Mutating a minibinder against a Eubacteriales poly(A) polymerase

The target was poly(A) polymerase from Eubacteriales, possibly a single domain of it.

Target sequence: MKLKSSLDLERFFTAVRHCQGKVTFETEEGDSLNLKSALCLFVFTAASRDNFAHLSGKVVCQLPEDERLLAPFAEADG

Starting binder sequence: SPDEEELAESLREGLEVLAETDDEARIMAAFDRIYEAERRVAPDIVDEENYRQRRRLLLRILRRRAAAQ

The two are predicted to dock like this:
Amino acid sequence: MKLKSSLDLERFFTAVRHCQGKVTFETEEGDSLNLKSALCLFVFTAASRDNFAHLSGKVVCQLPEDERLLAPFAEADG
Amino acid sequence: SPDEEELAESLREGLEVLAETDDEARIMAAFDRIYEAERRVAPDIVDEENYRQRRRLLLRILRRRAAAQ
Repeated sequence: MKLKSSLDLERFFTAVRHCQGKVTFETEEGDSLNLKSALCLFVFTAASRDNFAHLSGKVVCQLPEDERLLAPFAEADG
Repeated sequence: SPDEEELAESLREGLEVLAETDDEARIMAAFDRIYEAERRVAPDIVDEENYRQRRRLLLRILRRRAAAQ
């Protein structure tokens, strides 16, 4: 799922922590960031400072049911 | 636990550094402190290979941002 360009990071990562399964950010350059890791959260936050101008990708839930928790942060019909 | 508290504090302080500055050295030092704390809490998901890959990615992000300014 593609994330909204305006993102409340604190609420987003809180929602990720409530996901039952693995949640990754899969970049267009082939990186995979585990969003439950503090290191990846830091890297993701650094990328968010310019609205992801230099990091493009999608959020992927291992468990499809977790997508409901992240739906508020998703771009519509992305 | 004391290790979890240290990780939370290191992350909080690192996020403050990101909010305050674009200084690569300060940001990379904050990244390293988070790594050292997280490897104690979650050694199964954070190892030296993950560290090197994420460090390289972070440097790429910072340097592309700096070049665009």

All structures and binding effects described here were inferred by computation, and none was measured.

Candidate 1 combined R64A and R65I in the binder's third helix. Arg64 had formed a salt bridge with target Glu29 and touched target His54, while Arg65 lay against the like-charged target Arg49. Predicted binding was about level with the starting design, which remained the baseline. Ala64 kept only the histidine contact, and Ile65 met target Asp50. Relief of repulsion may have offset the lost salt bridge.

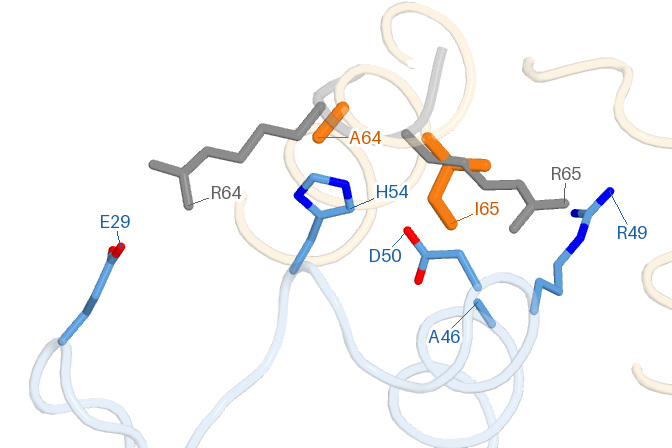
R64A and R65I near target Glu29, Arg49, Asp50 and His54, with old side chains gray, new ones orange and target residues blue. Dashes in these pictures mark polar contacts in a single prediction; the text counts only contacts that most of the models share.

Candidate 2 made Q53R in the third helix, where Gln53 had no lasting contact with the target. The result was a predicted gain, and this became the baseline. Arg53 only grazed target Asp31, so the benefit may have come from general attraction to that acidic region.

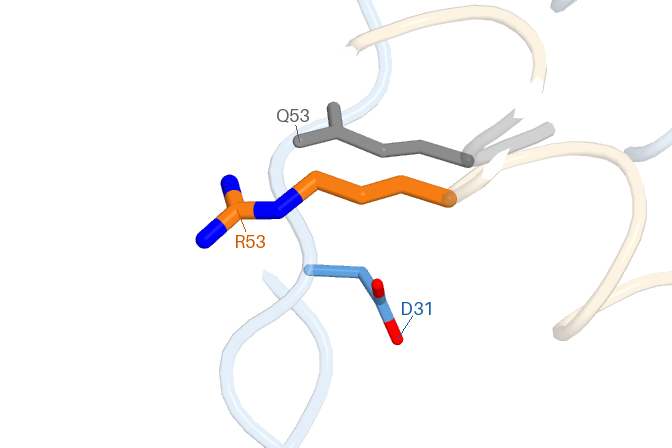
Q53R beside target Asp31.

Candidate 3 added L15Q and R54N. Leu15, in the first helix, had rested on target Leu41 and Thr45, and Arg54, in the third, on target Leu33, Leu39 and Cys40. The pair was predicted to boost binding and joined Q53R in the baseline. Gln15 only skimmed target Phe42 and Thr45, while Asn54 settled against target Leu39 and Val43, and binder Arg53 hydrogen-bonded to the backbone of target Ser32. A compact, neutral residue at 54 may suit this nonpolar patch better than arginine, though neither mutation was tested alone.

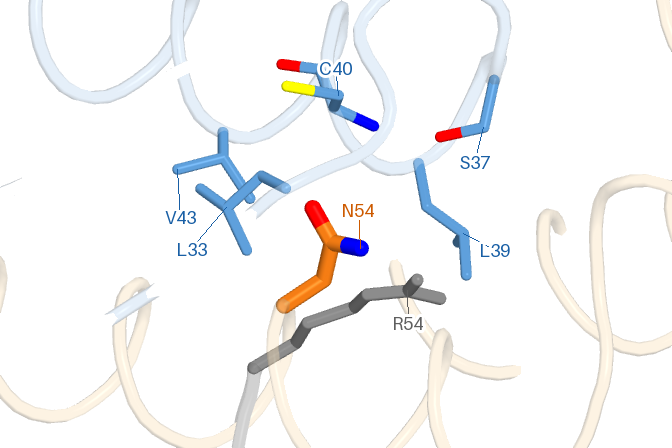
R54N among target Leu33, Leu39, Cys40 and Val43.

Candidate 4 paired I27N in the second helix with Y51R in the third. Ile27 had leaned on target Phe42, and Tyr51 had brushed target Leu39. The predicted effect was negative, and both were dropped. Asn27 largely lost the phenylalanine contact, while Arg51 stayed peripheral. Poorer hydrophobic cover for the ring was a plausible cause, although Y51R may have contributed.

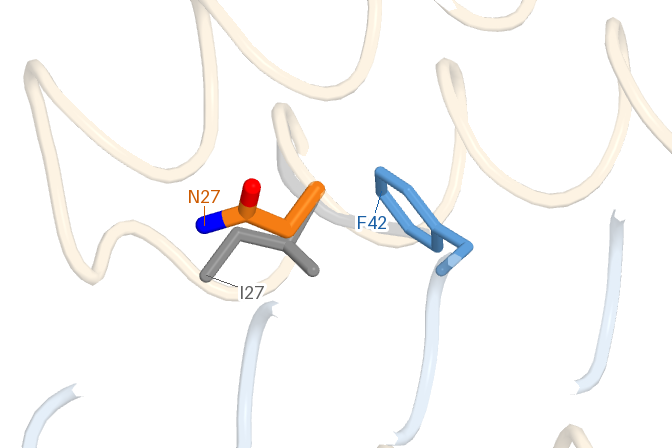
I27N beside target Phe42.

Candidate 5 carried A19L and E36R. Ala19, in the first helix, had marginal contact with target Arg49, and Glu36, in the second, had no regular target partner. Predicted binding hardly moved, so the baseline stood. Leu19 remained marginal and Arg36 found no partner, suggesting that both lay outside the main interface.

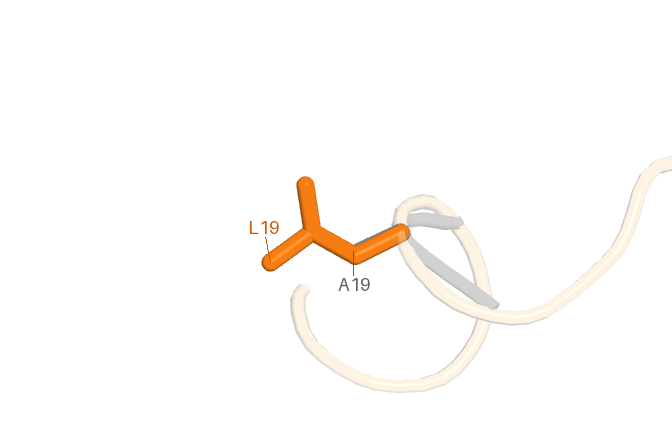
A19L, with no target residue near enough to be drawn.

Candidate 6 took A19L alone, again replacing the alanine that grazed target Arg49. The predicted effect was neutral, and the mutation was not kept. The larger side chain still made only glancing contact, and the result argued against two opposing effects having cancelled in candidate 5.

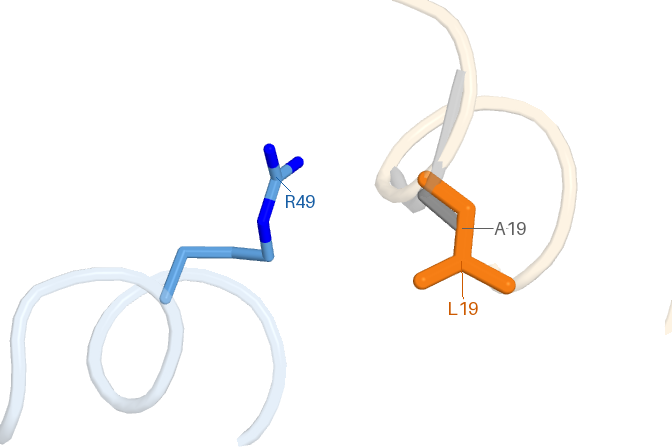
A19L beside target Arg49.

Candidate 7 introduced L11F and E38F. Leu11, in the first helix, had touched target Ala38 and Leu41. Binder Glu38, in the second, had lain against target Ser37 and Ala38, hydrogen-bonding to the backbone of target Ala38 and Leu39. By the model, the candidate was about as likely to bind as the baseline, which stayed. Phe11 met target Leu41 and Phe42. Phe38 kept the packing without the hydrogen bonds, and binder Asn50 gained a bond to target Ser37. The new contacts may have compensated for the lost ones.

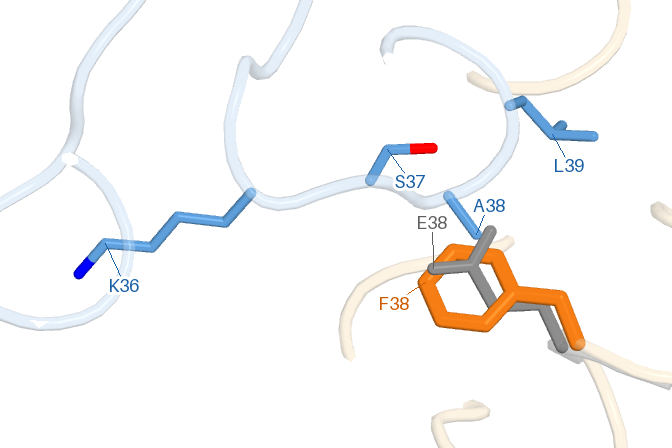
E38F near target Lys36, Ser37, Ala38 and Leu39.

Candidate 8 reversed a charge in the first helix with E5R, where Glu5 had no persistent target contact. There was no predicted gain or loss, and the baseline was retained. Arg5 also stayed clear of the target, probably too distant for its charge to matter.

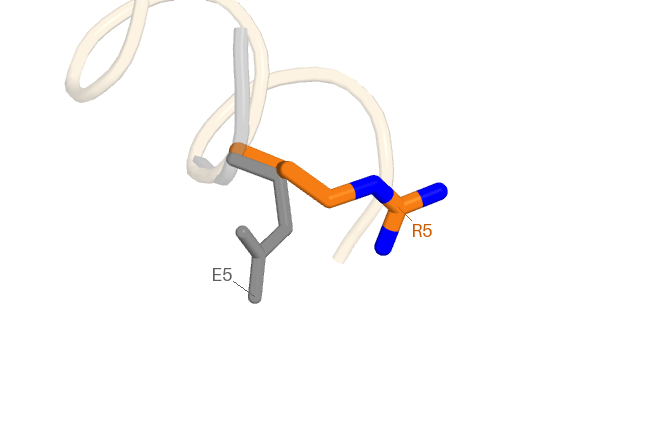
E5R, with no target residue within drawing range.

Candidate 9 made Y35F in the second helix, where Tyr35 had rested against target Leu39. Predicted binding was essentially unchanged, and tyrosine was retained. Phe35 held the same contact, suggesting that the hydroxyl was dispensable.

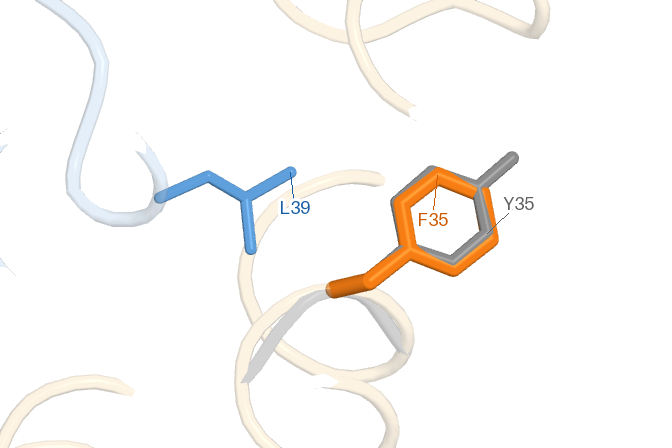
Y35F beside target Leu39.

Candidate 10 combined L18A and R64A. Leu18, in the first helix, had contacted target Phe42, Thr45 and Ala46, with its backbone bonded to target Arg49. Arg64 had engaged target Glu29 and His54. The predicted effect was negligible, and neither was adopted. Ala18 still reached target Phe42 and Ala46, and Ala64 lost the salt bridge. Neighbors may have filled in: binder Gln15 closed on target Thr45, and the backbone of binder Ala19 bonded to target Arg49.

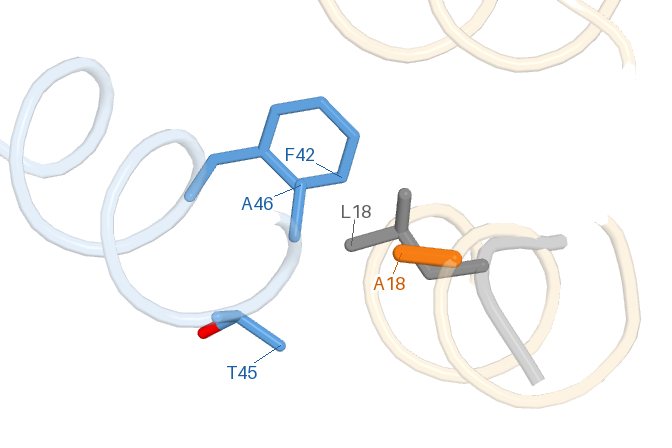
L18A near target Phe42, Thr45 and Ala46.

Candidate 11 carried I34F and R53T. Ile34, in the second helix, had sat among target Ala38, Leu39 and Phe42, and Arg53 had bonded to the backbone of target Ser32. The pair was predicted to diminish binding and was discarded. Phe34 kept the same partners, but binder Ile27 lost its packing against target Phe42. Thr53 touched target Leu33 and lacked the hydrogen bond. Crowding by the new ring, removal of the arginine, or both could have been responsible.

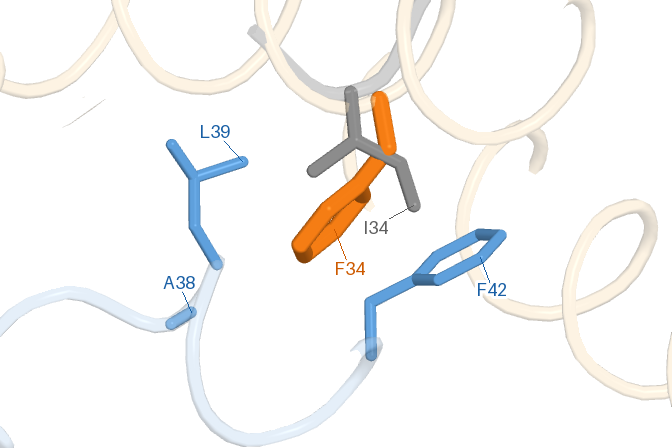
I34F among target Ala38, Leu39 and Phe42.

Candidate 12 made E38R, replacing the glutamate bonded to the backbone of target Ala38 and Leu39. By the model, it was less likely to bind, so glutamate stayed. Arg38 made no sustained target contact, and binder Ile34 and Ile45 lost target Ala38 and Ser37, respectively. Target Ala38 begins a helix, where exposed backbone NH groups tend to favor negative charge. A positive side chain probably suited that spot poorly, whereas the neutral phenylalanine of candidate 7 had at least stayed in contact.

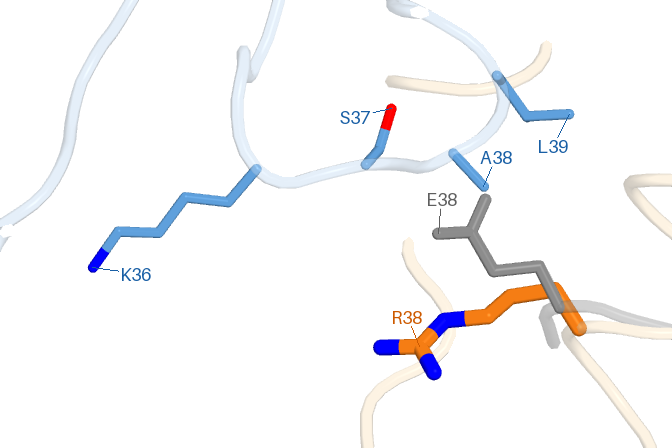
E38R near target Lys36, Ser37, Ala38 and Leu39.

Candidate 13 placed A30N in the second helix, where Ala30 had lightly brushed target Phe42. Predicted binding held steady, as did the baseline. Asn30 made similarly faint contact, so this edge position apparently had room for a small polar group.

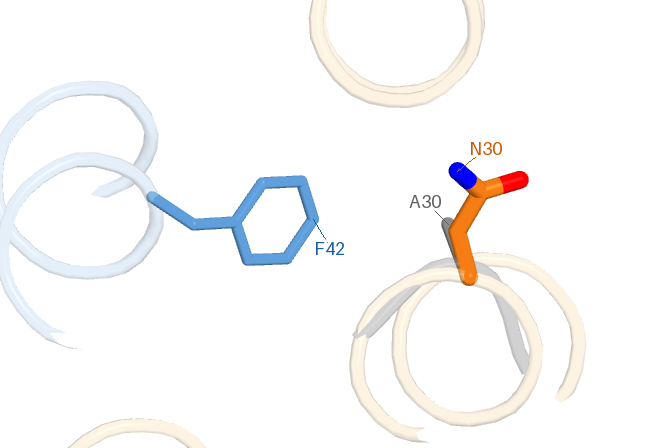
A30N beside target Phe42.

Candidate 14 changed the third helix with R60N and R65H. Arg60 had touched target Glu29 and formed a salt bridge with target Asp31. In this baseline, Arg65 had bridged to target Asp50 and bonded to the backbone of target Ala46. The predicted effect was neutral, and both arginines stayed. Asn60 only skimmed target His54, while His65 touched target Arg49 and hydrogen-bonded to target Asp50. The lost salt bridges may have been worth little, as is common when water competes for surface charges.

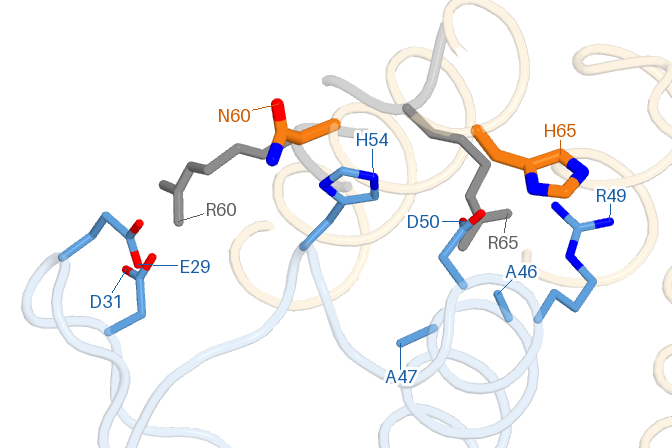
R60N and R65H near target Glu29, Asp31, Arg49, Asp50 and His54.

Candidate 15 made I45M in a binder loop, where Ile45 had lain along target Lys36 and Ser37. No appreciable change in binding was predicted, and it was not carried forward. Met45 kept the lysine contact and bonded through its backbone to target Asn34, apparently an even trade.

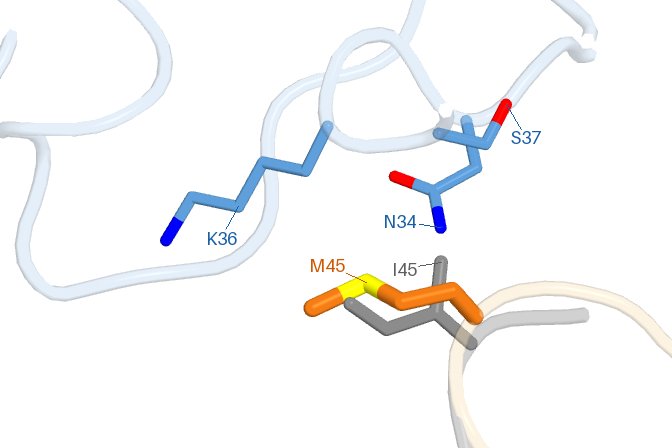
I45M near target Asn34, Lys36 and Ser37.

Candidate 16 introduced N50T in the third helix, where Asn50 had grazed target Asn34, Ser37 and Leu39. It was neither more nor less likely to bind, by the model, and the baseline stood. Thr50 brushed only the leucine, and the contacts given up were probably too faint to matter.

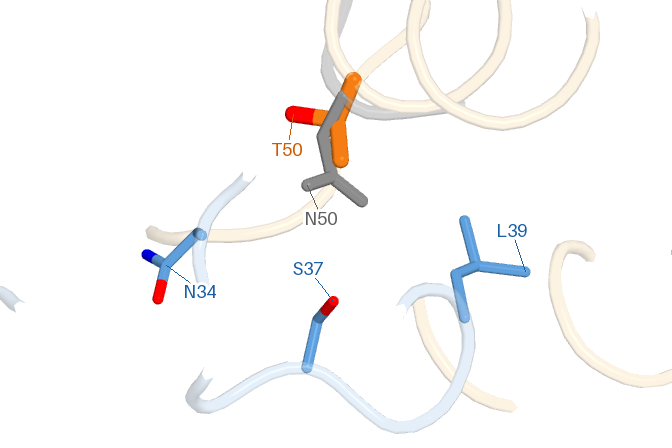
N50T near target Asn34, Ser37 and Leu39.

Candidate 17 combined E38H and N54Y. Glu38 had capped the target helix at Ala38 and Leu39, and Asn54 had fitted against target Leu39 and Val43. The outcome was a large predicted loss, and both were rejected. His38 kept the backbone bond to target Ala38 but not to target Leu39. Tyr54 left target Val43, touched target Leu33 and Leu39, and bonded to the backbone of target Asn34. A weaker cap and renewed bulk at 54 were possible causes, but the contacts alone did not explain the size of the drop.

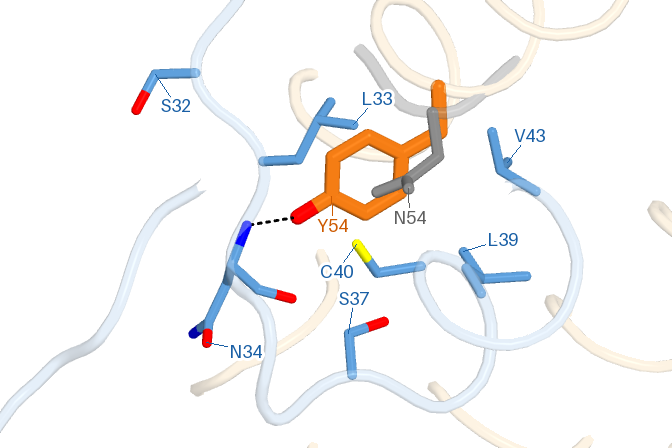
N54Y among target Leu33, Asn34, Leu39 and Val43.

Candidate 18 paired E38Y with R60T, replacing the same capping glutamate and the arginine that had engaged target Glu29 and Asp31. The predicted effect was negative, leaving the baseline in place. Tyr38 lay against target Ser37 and Ala38 but lacked the bond to target Leu39, and Thr60 merely grazed target Glu29. Both the cap and the salt bridge had been lost without predicted cost in other combinations, so the cause may have been their joint disruption or the particular replacements.

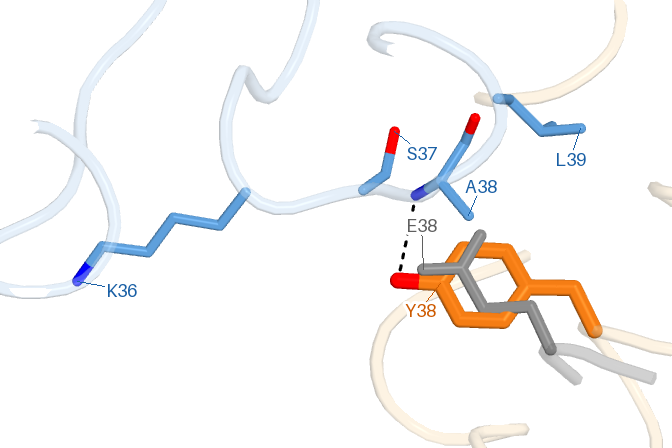
E38Y near target Lys36, Ser37, Ala38 and Leu39.

The best design overall was candidate 3, carrying L15Q, Q53R and R54N. It was predicted to bind better than the start, and its interface was modelled with confidence.

Final binder sequence: SPDEEELAESLREGQEVLAETDDEARIMAAFDRIYEAERRVAPDIVDEENYRRNRRLLLRILRRRAAAQ

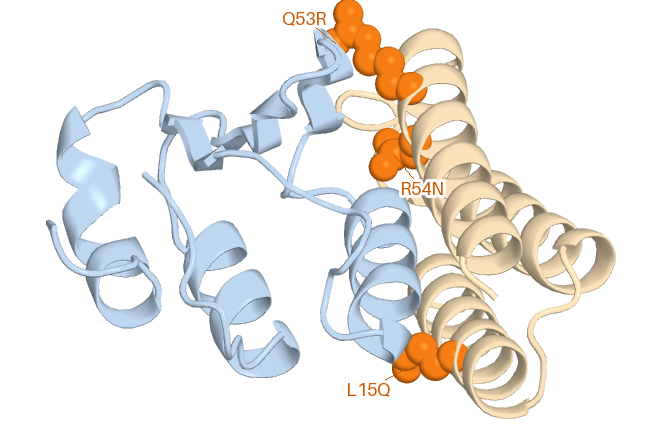
The final complex, with the target pale blue, the binder pale orange and the side chains changed by L15Q, Q53R and R54N as orange spheres.

The predictions favored a hydrophobic binder face over the target helix bearing Ala38, Leu39, Phe42 and Val43. Binder Leu11, Leu18, Ile27, Phe31, Ile34, Tyr35, Leu57, Leu58 and Ile61 supplied it, with phenylalanine tolerated at 35 and, in a pair, alanine at 18. Around this face they favored glutamate at binder position 38 to cap the target helix, arginine at 53 near target Asp31 and Ser32, and a compact, neutral residue at 54, whose benefit was seen only together with Gln15. The salt bridges from binder positions 60, 64 and 65 appeared more negotiable, and the peripheral mutations offered no predicted gain.

The clearest thing to avoid was arginine at binder position 38. The predictions also disfavored designs with a polar residue at 27, an aromatic ring at 34 or 54, or histidine or tyrosine at 38, although each of those came with a second mutation.